The starting design is a nanobody set against duck gastrotropin, a bile acid carrier. It meets a helical stretch of the target and the neighboring strands with all three CDRs and part of its framework.

Target: MKLLQEPCLQLCQSVSQGNSRWIQRMICGLKEIRCVAILHYQPHLQGNMAFTGKYEFESDENYDDFVKAIGLPSEKVEMGRNCKIVTEVVQNGNDFTWTQHFPGGRTTTNTFTIGKEADMETMGGKKFKATVKMEGGKVVADFPNYHHTAEIAGGKLVELSTASGVTYKRTSKKIA

Starting nanobody: EVQLVESGGGLVQAGGSLRLSCVASGITLDDYLNAWYRQPPGNERDWVATIEGGSTSYADSVKGRFTVSRDNAKNTLYLQMNSLEPEDTATYYCWDYFYIIWGQGTLVTVSS

Modelled complex:
Amino acid sequence: MKLLQEPCLQLCQSVSQGNSRWIQRMICGLKEIRCVAILHYQPHLQGNMAFTGKYEFESDENYDDFVKAIGLPSEKVEMGRNCKIVTEVVQNGNDFTWTQHFPGGRTTTNTFTIGKEADMETMGGKKFKATVKMEGGKVVADFPNYHHTAEIAGGKLVELSTASGVTYKRTSKKIA
Amino acid sequence: EVQLVESGGGLVQAGGSLRLSCVASGITLDDYLNAWYRQPPGNERDWVATIEGGSTSYADSVKGRFTVSRDNAKNTLYLQMNSLEPEDTATYYCWDYFYIIWGQGTLVTVSS
Repeated sequence: MKLLQEPCLQLCQSVSQGNSRWIQRMICGLKEIRCVAILHYQPHLQGNMAFTGKYEFESDENYDDFVKAIGLPSEKVEMGRNCKIVTEVVQNGNDFTWTQHFPGGRTTTNTFTIGKEADMETMGGKKFKATVKMEGGKVVADFPNYHHTAEIAGGKLVELSTASGVTYKRTSKKIA
Repeated sequence: EVQLVESGGGLVQAGGSLRLSCVASGITLDDYLNAWYRQPPGNERDWVATIEGGSTSYADSVKGRFTVSRDNAKNTLYLQMNSLEPEDTATYYCWDYFYIIWGQGTLVTVSS
């Protein structure tokens, strides 16, 4: 791969860096490109931020069967129907910050590293420990009676929740 | 290892009272979401009462007669059932939202 069809400006960076002025301008967006740098194919760098984004609930599948199967009380069923959660993910390699903004202004933030046990909290304030895994490009959380996966498919956040033999699917479109 | 165990069921005359207990083991009942359900003979499981934090709610058929409570120090969920009617005859189950588990049930029979 060739780096230089046009002169590459040494200034093509947005990194906090202290690093050399000739490196990181390319990451900072289109307004400063013209340099440099690289041009080795580096797929691991793309995967390090694959989930980063802000996602808004768009649609779901199988909600009624799922809530019936897990025993959700009827007054909670309507509260959860078409719940417009905005999910904000910041991924840096194996380190994730996963923030959910619920209707009504509640926000829950969980920070975890793939493969390491983390202290986690639900929207309702339940504290628990979990080890989140990455399998085939999917973020996976596995519990005795609940299995959760998240992946980016078609630029959207797709989450599957499986419990009591029923799988519930939520799709959220990227909005930032 | 992780389980909910109900007790306190039995045979009682209409108008009587029973108190059901549900002891959790392997998990901790917090101020999170718990509920009681019941399954009348030959029917589906019906919601009875919910406790979440300090808030409680009840099915219309049991309002004013049943009270759900929780003692976190004893890791136990309770259902106080007063003014029992033959229609309250069922197997009663406790349920935990976070762990998605049910107890094995305790039978309540209300005779007329």

Numbering is sequential along each chain, with no antibody scheme. The nanobody's CDR1 lies against target Lys126, while CDR2 faces target Glu75 and Lys76. CDR3 spans target Ile70, Phe128 and Tyr146, and framework aromatics flank target Gly71 and Pro73. All structures are computed, and every binding verdict comes from a predicted interface, not a measurement.

## Trial 1: Thr28Asp/Phe98Ala

In CDR1, Thr28 makes a backbone hydrogen bond to target Lys126; in CDR3, Phe98 rests against target Thr122, Lys126 and Phe128. Computed binding goes down. Both new residues only graze Lys126, and the binder's Tyr32 and Ile100 lose contacts too. Alanine probably leaves the ring's space unfilled.

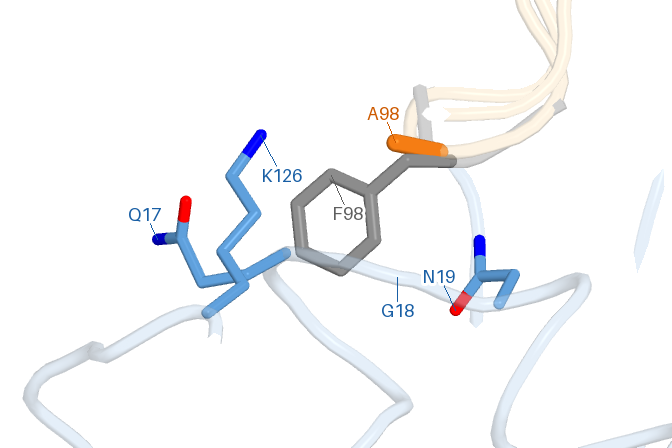
Phe98Ala near target Lys126 and Gln17 to Asn19, with the old binder laid onto the new pose (old side chain gray, new orange, target blue). Throughout, dashed lines are the polar contacts of just the one model drawn; the text follows the consensus of the predictions, so the two can differ.

## Trial 2: Tyr32Arg/Ile100Thr

Tyr32 in CDR1 hydrogen-bonds to target Thr122 and lies along Gly124 and Lys126, while Ile100 in CDR3 touches target Ile70 and Tyr146. The modelled interface deteriorates sharply, with no reliable placement. Arginine may repel Lys126, and threonine offers less hydrophobic surface.

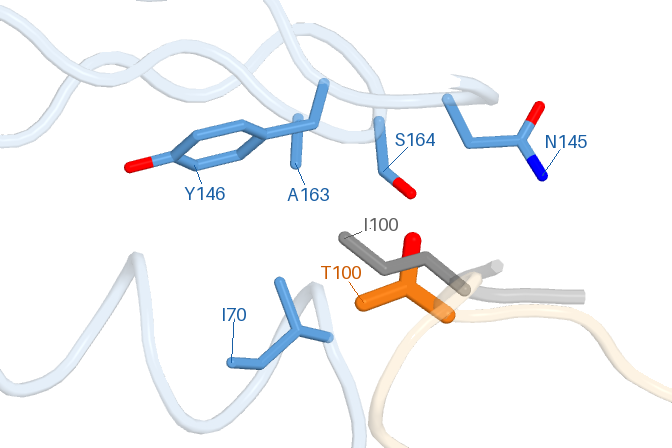
Ile100Thr with target Ile70, Tyr146 and Ala163.

## Trial 3: Thr56Pro/Tyr99Asp

Thr56 in CDR2 has no lasting contact, and Tyr99 in CDR3 bonds to target Asn145 through its backbone. The calculation disfavors the pair. That bond survives and Pro56 stays off the target, so the contacts offer no explanation.

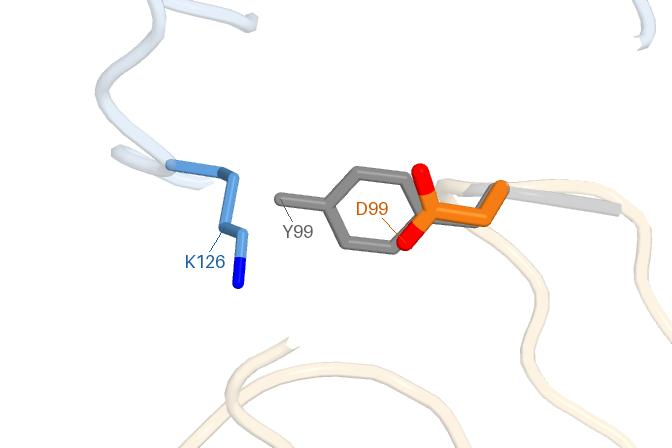
Tyr99Asp with target Lys126.

## Trial 4: Tyr32Phe/Phe98Ile

These binder rings both lean on target Lys126 and reach Thr122. Replacing them is expected to reduce affinity greatly. Phe32 has no steady contact, Ile98 just brushes Thr122, and the binder's Ser57 releases target Glu75. Losing a polar group and a flat ring plausibly loosens this side.

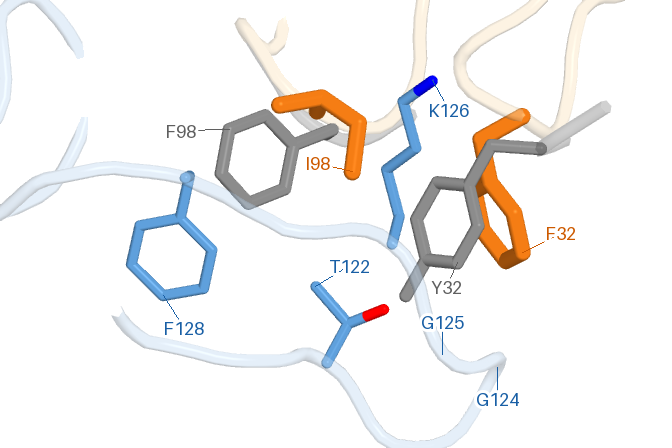
Tyr32Phe/Phe98Ile with target Thr122, Lys126 and Phe128.

## Trial 5: Ser57Gly/Phe98Leu

Ser57 in CDR2 hydrogen-bonds to target Glu75, and Phe98 covers the strand patch around target Phe128. Computed binding falls steeply. Neither new residue holds a contact. Glycine has no hydroxyl, and leucine, though hydrophobic, may be the wrong shape.

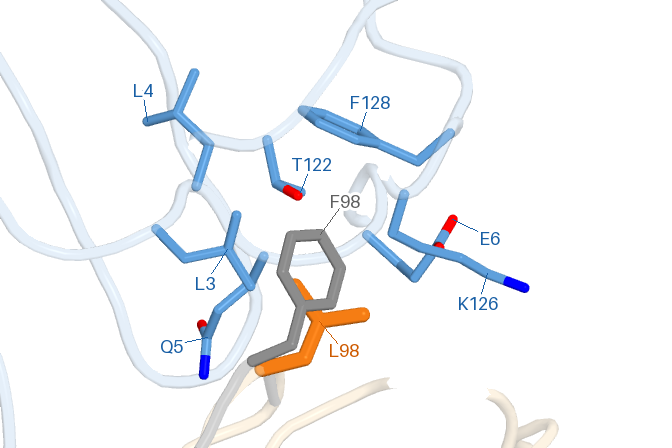
Phe98Leu with target Thr122, Lys126, Phe128 and Leu3 to Glu6.

## Trial 6: Trp95Tyr/Tyr99Met

Trp95 in CDR3 covers target Ile70 through Pro73 and hydrogen-bonds to the Ile70 backbone; Tyr99 has its backbone bond to target Asn145. The variant is strongly disfavored by the calculation. Both bonds persist, but Tyr95 touches only Ile70. Met99 reaches target Pro144 and the binder's Tyr97 picks up Gly71 and Pro73, while its Tyr32 and Trp102 lose contacts. The smaller ring probably cannot match the indole's coverage.

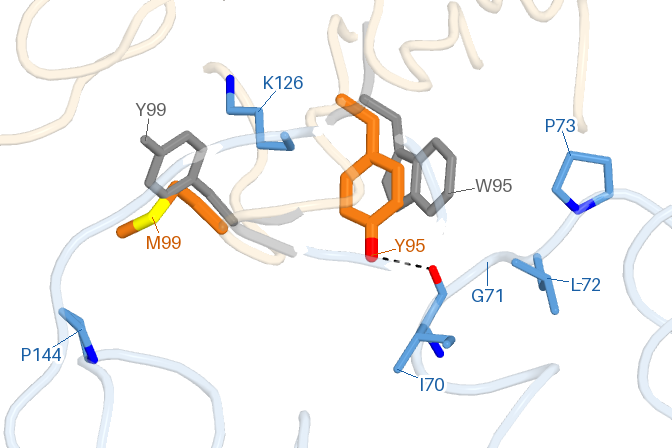
Trp95Tyr/Tyr99Met with target Ile70 to Pro73 and Pro144.

## Trial 7: Phe98Ser/Tyr99Glu

These CDR3 neighbors contact the target's Phe128 patch and Asn145, respectively. The modelled interface deteriorates badly. Glu99 keeps the backbone bond, but Ser98 retains only target Lys126, again suggesting that the ring is missed.

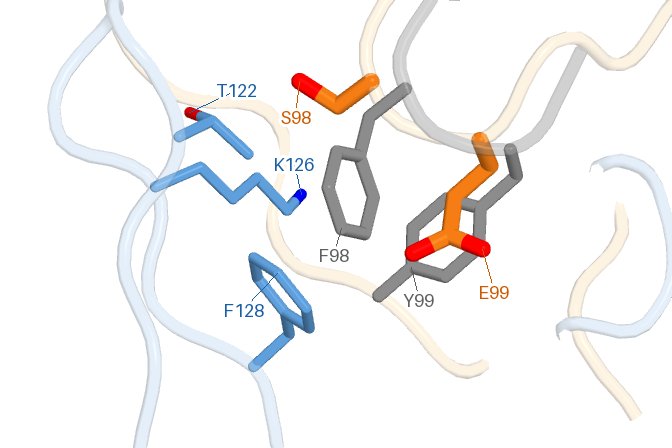
Phe98Ser/Tyr99Glu with target Thr122, Lys126 and Phe128.

## Trial 8: Thr28Asp/Tyr99Ala

Both old residues make backbone hydrogen bonds, Thr28 to target Lys126 and Tyr99 to target Asn145. Computed binding goes up, and this becomes the baseline. Both bonds remain, so the contacts do not explain the gain. Extra negative charge near Lys126 could help, but neither replacement is isolated.

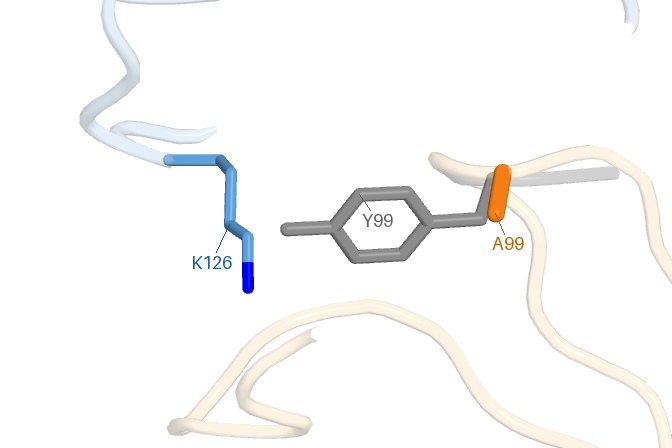
Tyr99Ala with target Lys126.

## Trial 9: Asp31Ala/Ala99Tyr

Asp31 in CDR1 has no steady partner, and Ala99 holds target Asn145 by its backbone. The change is expected to reduce affinity. Ala31 finds no partner either and Tyr99 keeps the bond, leaving the cause unclear.

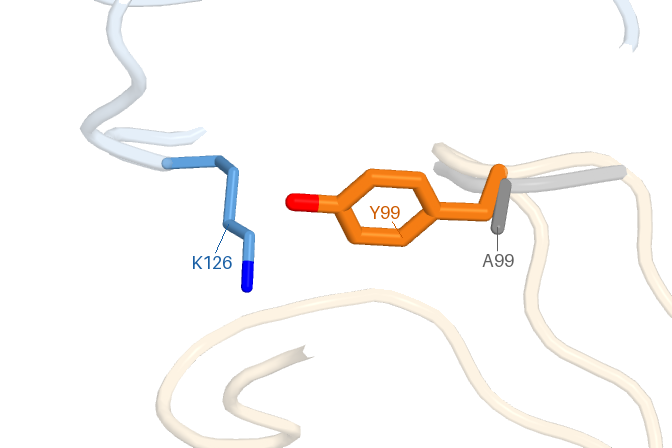
Ala99Tyr with target Lys126.

## Trial 10: Asp28Thr/Asp31Ala

Asp28 has the backbone bond to target Lys126, whereas Asp31 sits free. The calculation disfavors this variant. Thr28 keeps the bond and the binder's Asp30 settles against Lys126, but its Tyr32 loses the hydrogen bond to target Thr122. Removing both acids may weaken the attraction to the lysine.

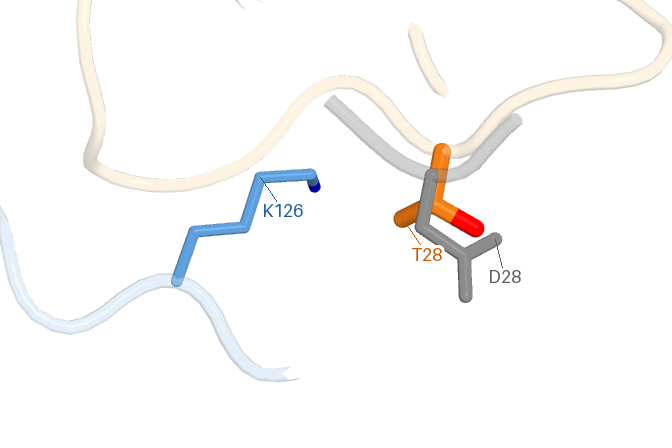
Asp28Thr with target Lys126.

## Trial 11: Tyr97Val/Ile100Tyr

In the baseline's CDR3, Tyr97 touches target Leu72, and Ile100 nestles among target Ile70, Tyr146 and Ala163. Computed binding drops heavily, and the pose becomes uncertain. Valine may fall short of Leu72, or tyrosine may crowd the isoleucine's niche.

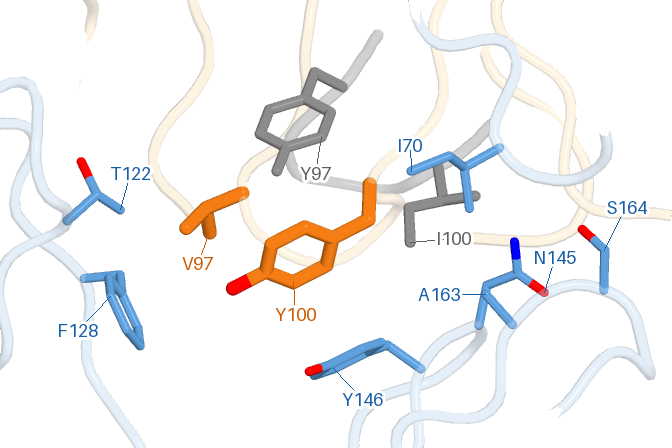
Tyr97Val/Ile100Tyr with target Ile70, Tyr146 and Ala163.

## Trial 12: Tyr32Arg/Tyr97Gln

Tyr32 lies across target Thr122, Gly124 and Lys126, and Tyr97 meets target Leu72. A large loss of affinity is predicted. No trustworthy pose emerges, so positive charge beside Lys126 and lost cover for Leu72 are only suspects.

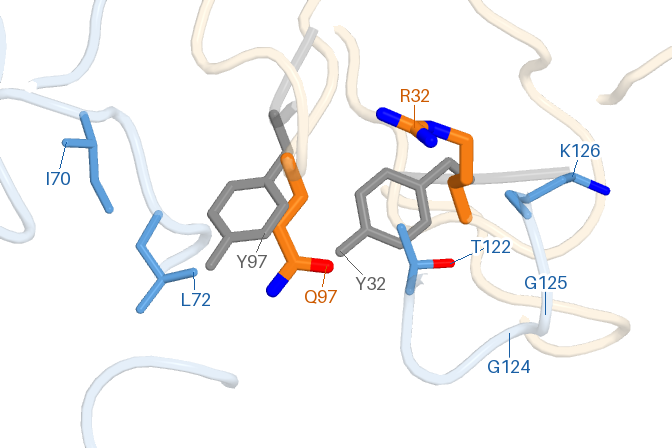
Tyr32Arg/Tyr97Gln with target Leu72, Thr122 and Lys126.

## Trial 13: Leu33His/Ile100Asp

Leu33 in CDR1 rests against target Lys76, and Ile100 occupies its niche by target Ile70. The modelled interface deteriorates severely, with no dependable docking. Both replacements add polarity, and burying a carboxylate at 100 would likely be costly.

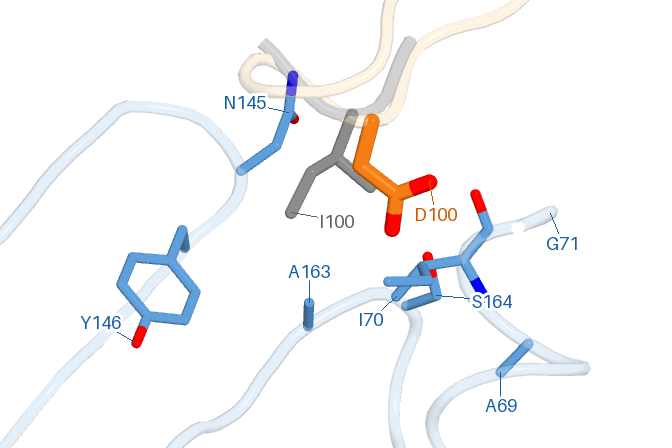
Ile100Asp near target Ile70, Tyr146 and Ala163, with the variant laid onto the earlier pose.

## Trial 14: Tyr32Ala/Ala99Leu

Tyr32 supplies its hydrogen bond to target Thr122, and Ala99 its backbone bond to target Asn145. Computed binding goes down. Leu99 preserves its bond, but Ala32 only skims target Lys126, probably being too short and nonpolar to engage these strands.

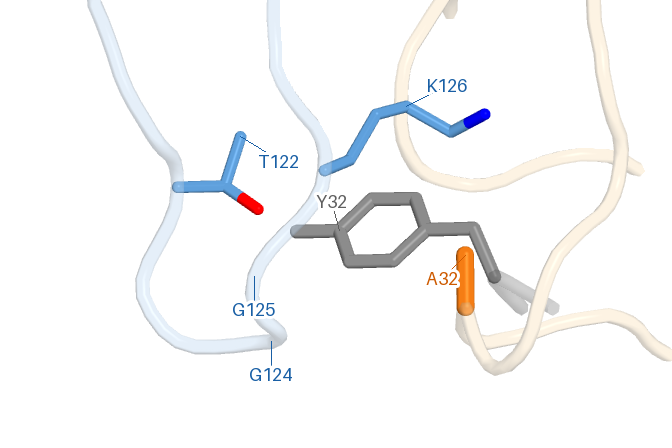
Tyr32Ala with target Thr122, Gly124 and Lys126.

## Trial 15: Tyr32Glu/Thr50Trp

Tyr32 contacts target Thr122, Gly124 and Lys126, while Thr50 in CDR2 scarcely reaches target Pro73 and Glu75. The modelled interface improves, giving a new baseline. Glu32 keeps the Thr122 hydrogen bond and lies against Lys126. Trp50 covers Pro73 and target Lys76 and hydrogen-bonds to Glu75, and the binder's Trp47 gains a hydrogen bond to target Ser74. Both charge complementarity and a better-filled gap may contribute.

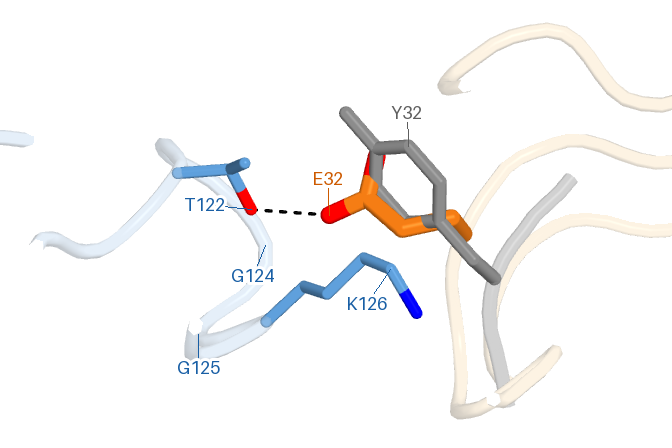
Tyr32Glu with target Thr122, Gly124 and Lys126.

## Trial 16: Asp31Ala/Glu32Asp

Asp31 still lacks a partner, and Glu32 touches target Thr122 and Lys126. The pair is expected to enhance affinity and is carried forward. Ala31 now tucks against target Gly125 and Lys126. Asp32 gives up Thr122 for a salt bridge to Lys126, which the binder's Asp30 loses. Asp31Ala also appeared in disfavored variants, so its value may depend on the acids around it.

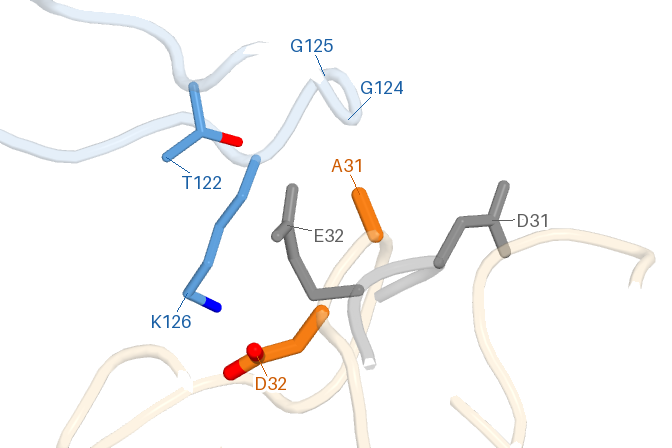
Asp31Ala/Glu32Asp with target Thr122, Gly125 and Lys126.

## Trial 17: Trp50Arg/Ser57Leu

Both CDR2 residues hydrogen-bond to target Glu75, and Trp50 also covers target Pro73 and Lys76. The calculation disfavors the change. Arg50 forms a salt bridge to Glu75 and Leu57 leans on it, but the Pro73 and Lys76 contacts go, and the binder's Trp47 and Ala31 lose contacts too. The ion pair apparently cannot repay those losses.

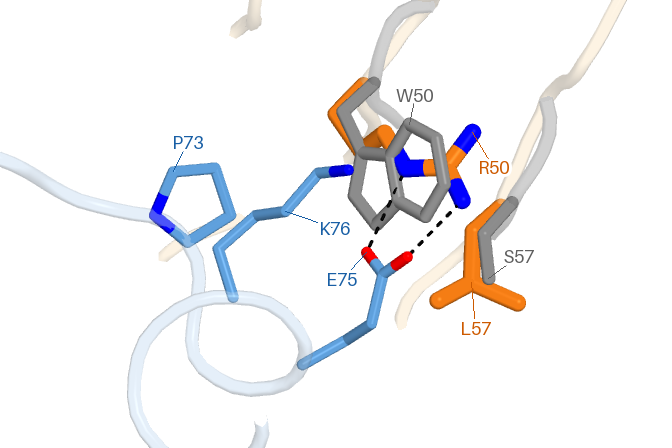
Trp50Arg/Ser57Leu with target Pro73, Glu75 and Lys76.

## What the target wants

The best design comes from trial 16 and carries Thr28Asp/Asp31Ala/Tyr32Asp/Thr50Trp/Tyr99Ala. Its interface is confidently modelled, and its predicted binding far exceeds the starting design's.

Final nanobody: EVQLVESGGGLVQAGGSLRLSCVASGIDLDADLNAWYRQPPGNERDWVAWIEGGSTSYADSVKGRFTVSRDNAKNTLYLQMNSLEPEDTATYYCWDYFAIIWGQGTLVTVSS

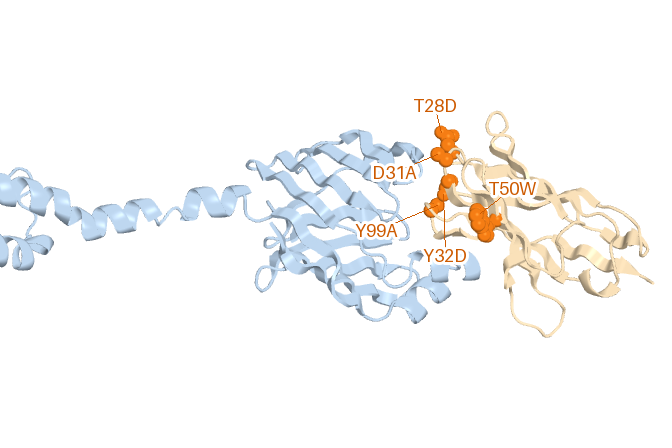
The final complex, target pale blue and binder pale orange, with side chains changed from the start as orange spheres.

Replacements came in pairs, so single-position preferences are inferences. Over the target's Ile70 to Lys76 stretch, the predictions favor broad aromatics: binder Trp95, Trp50 and Tyr97, supported by framework Tyr37, Trp47 and Trp102. Binder Ser57 and Glu52 provide polar partners for target Glu75 and Lys76, with Leu33 alongside.

Around target Lys126, they favor an acidic CDR1, with Asp28 and Asp32 flanking a small Ala31. In CDR3, they favor Phe98 against target Phe128 and Ile100 between target Ile70 and Tyr146. Binder position 99 bonds through its backbone, and alanine suffices.

The calculations argue against arginine or nonpolar residues at binder position 32, trading away the rings at 50, 95, 97 or 98, and polar or bulky side chains at 100.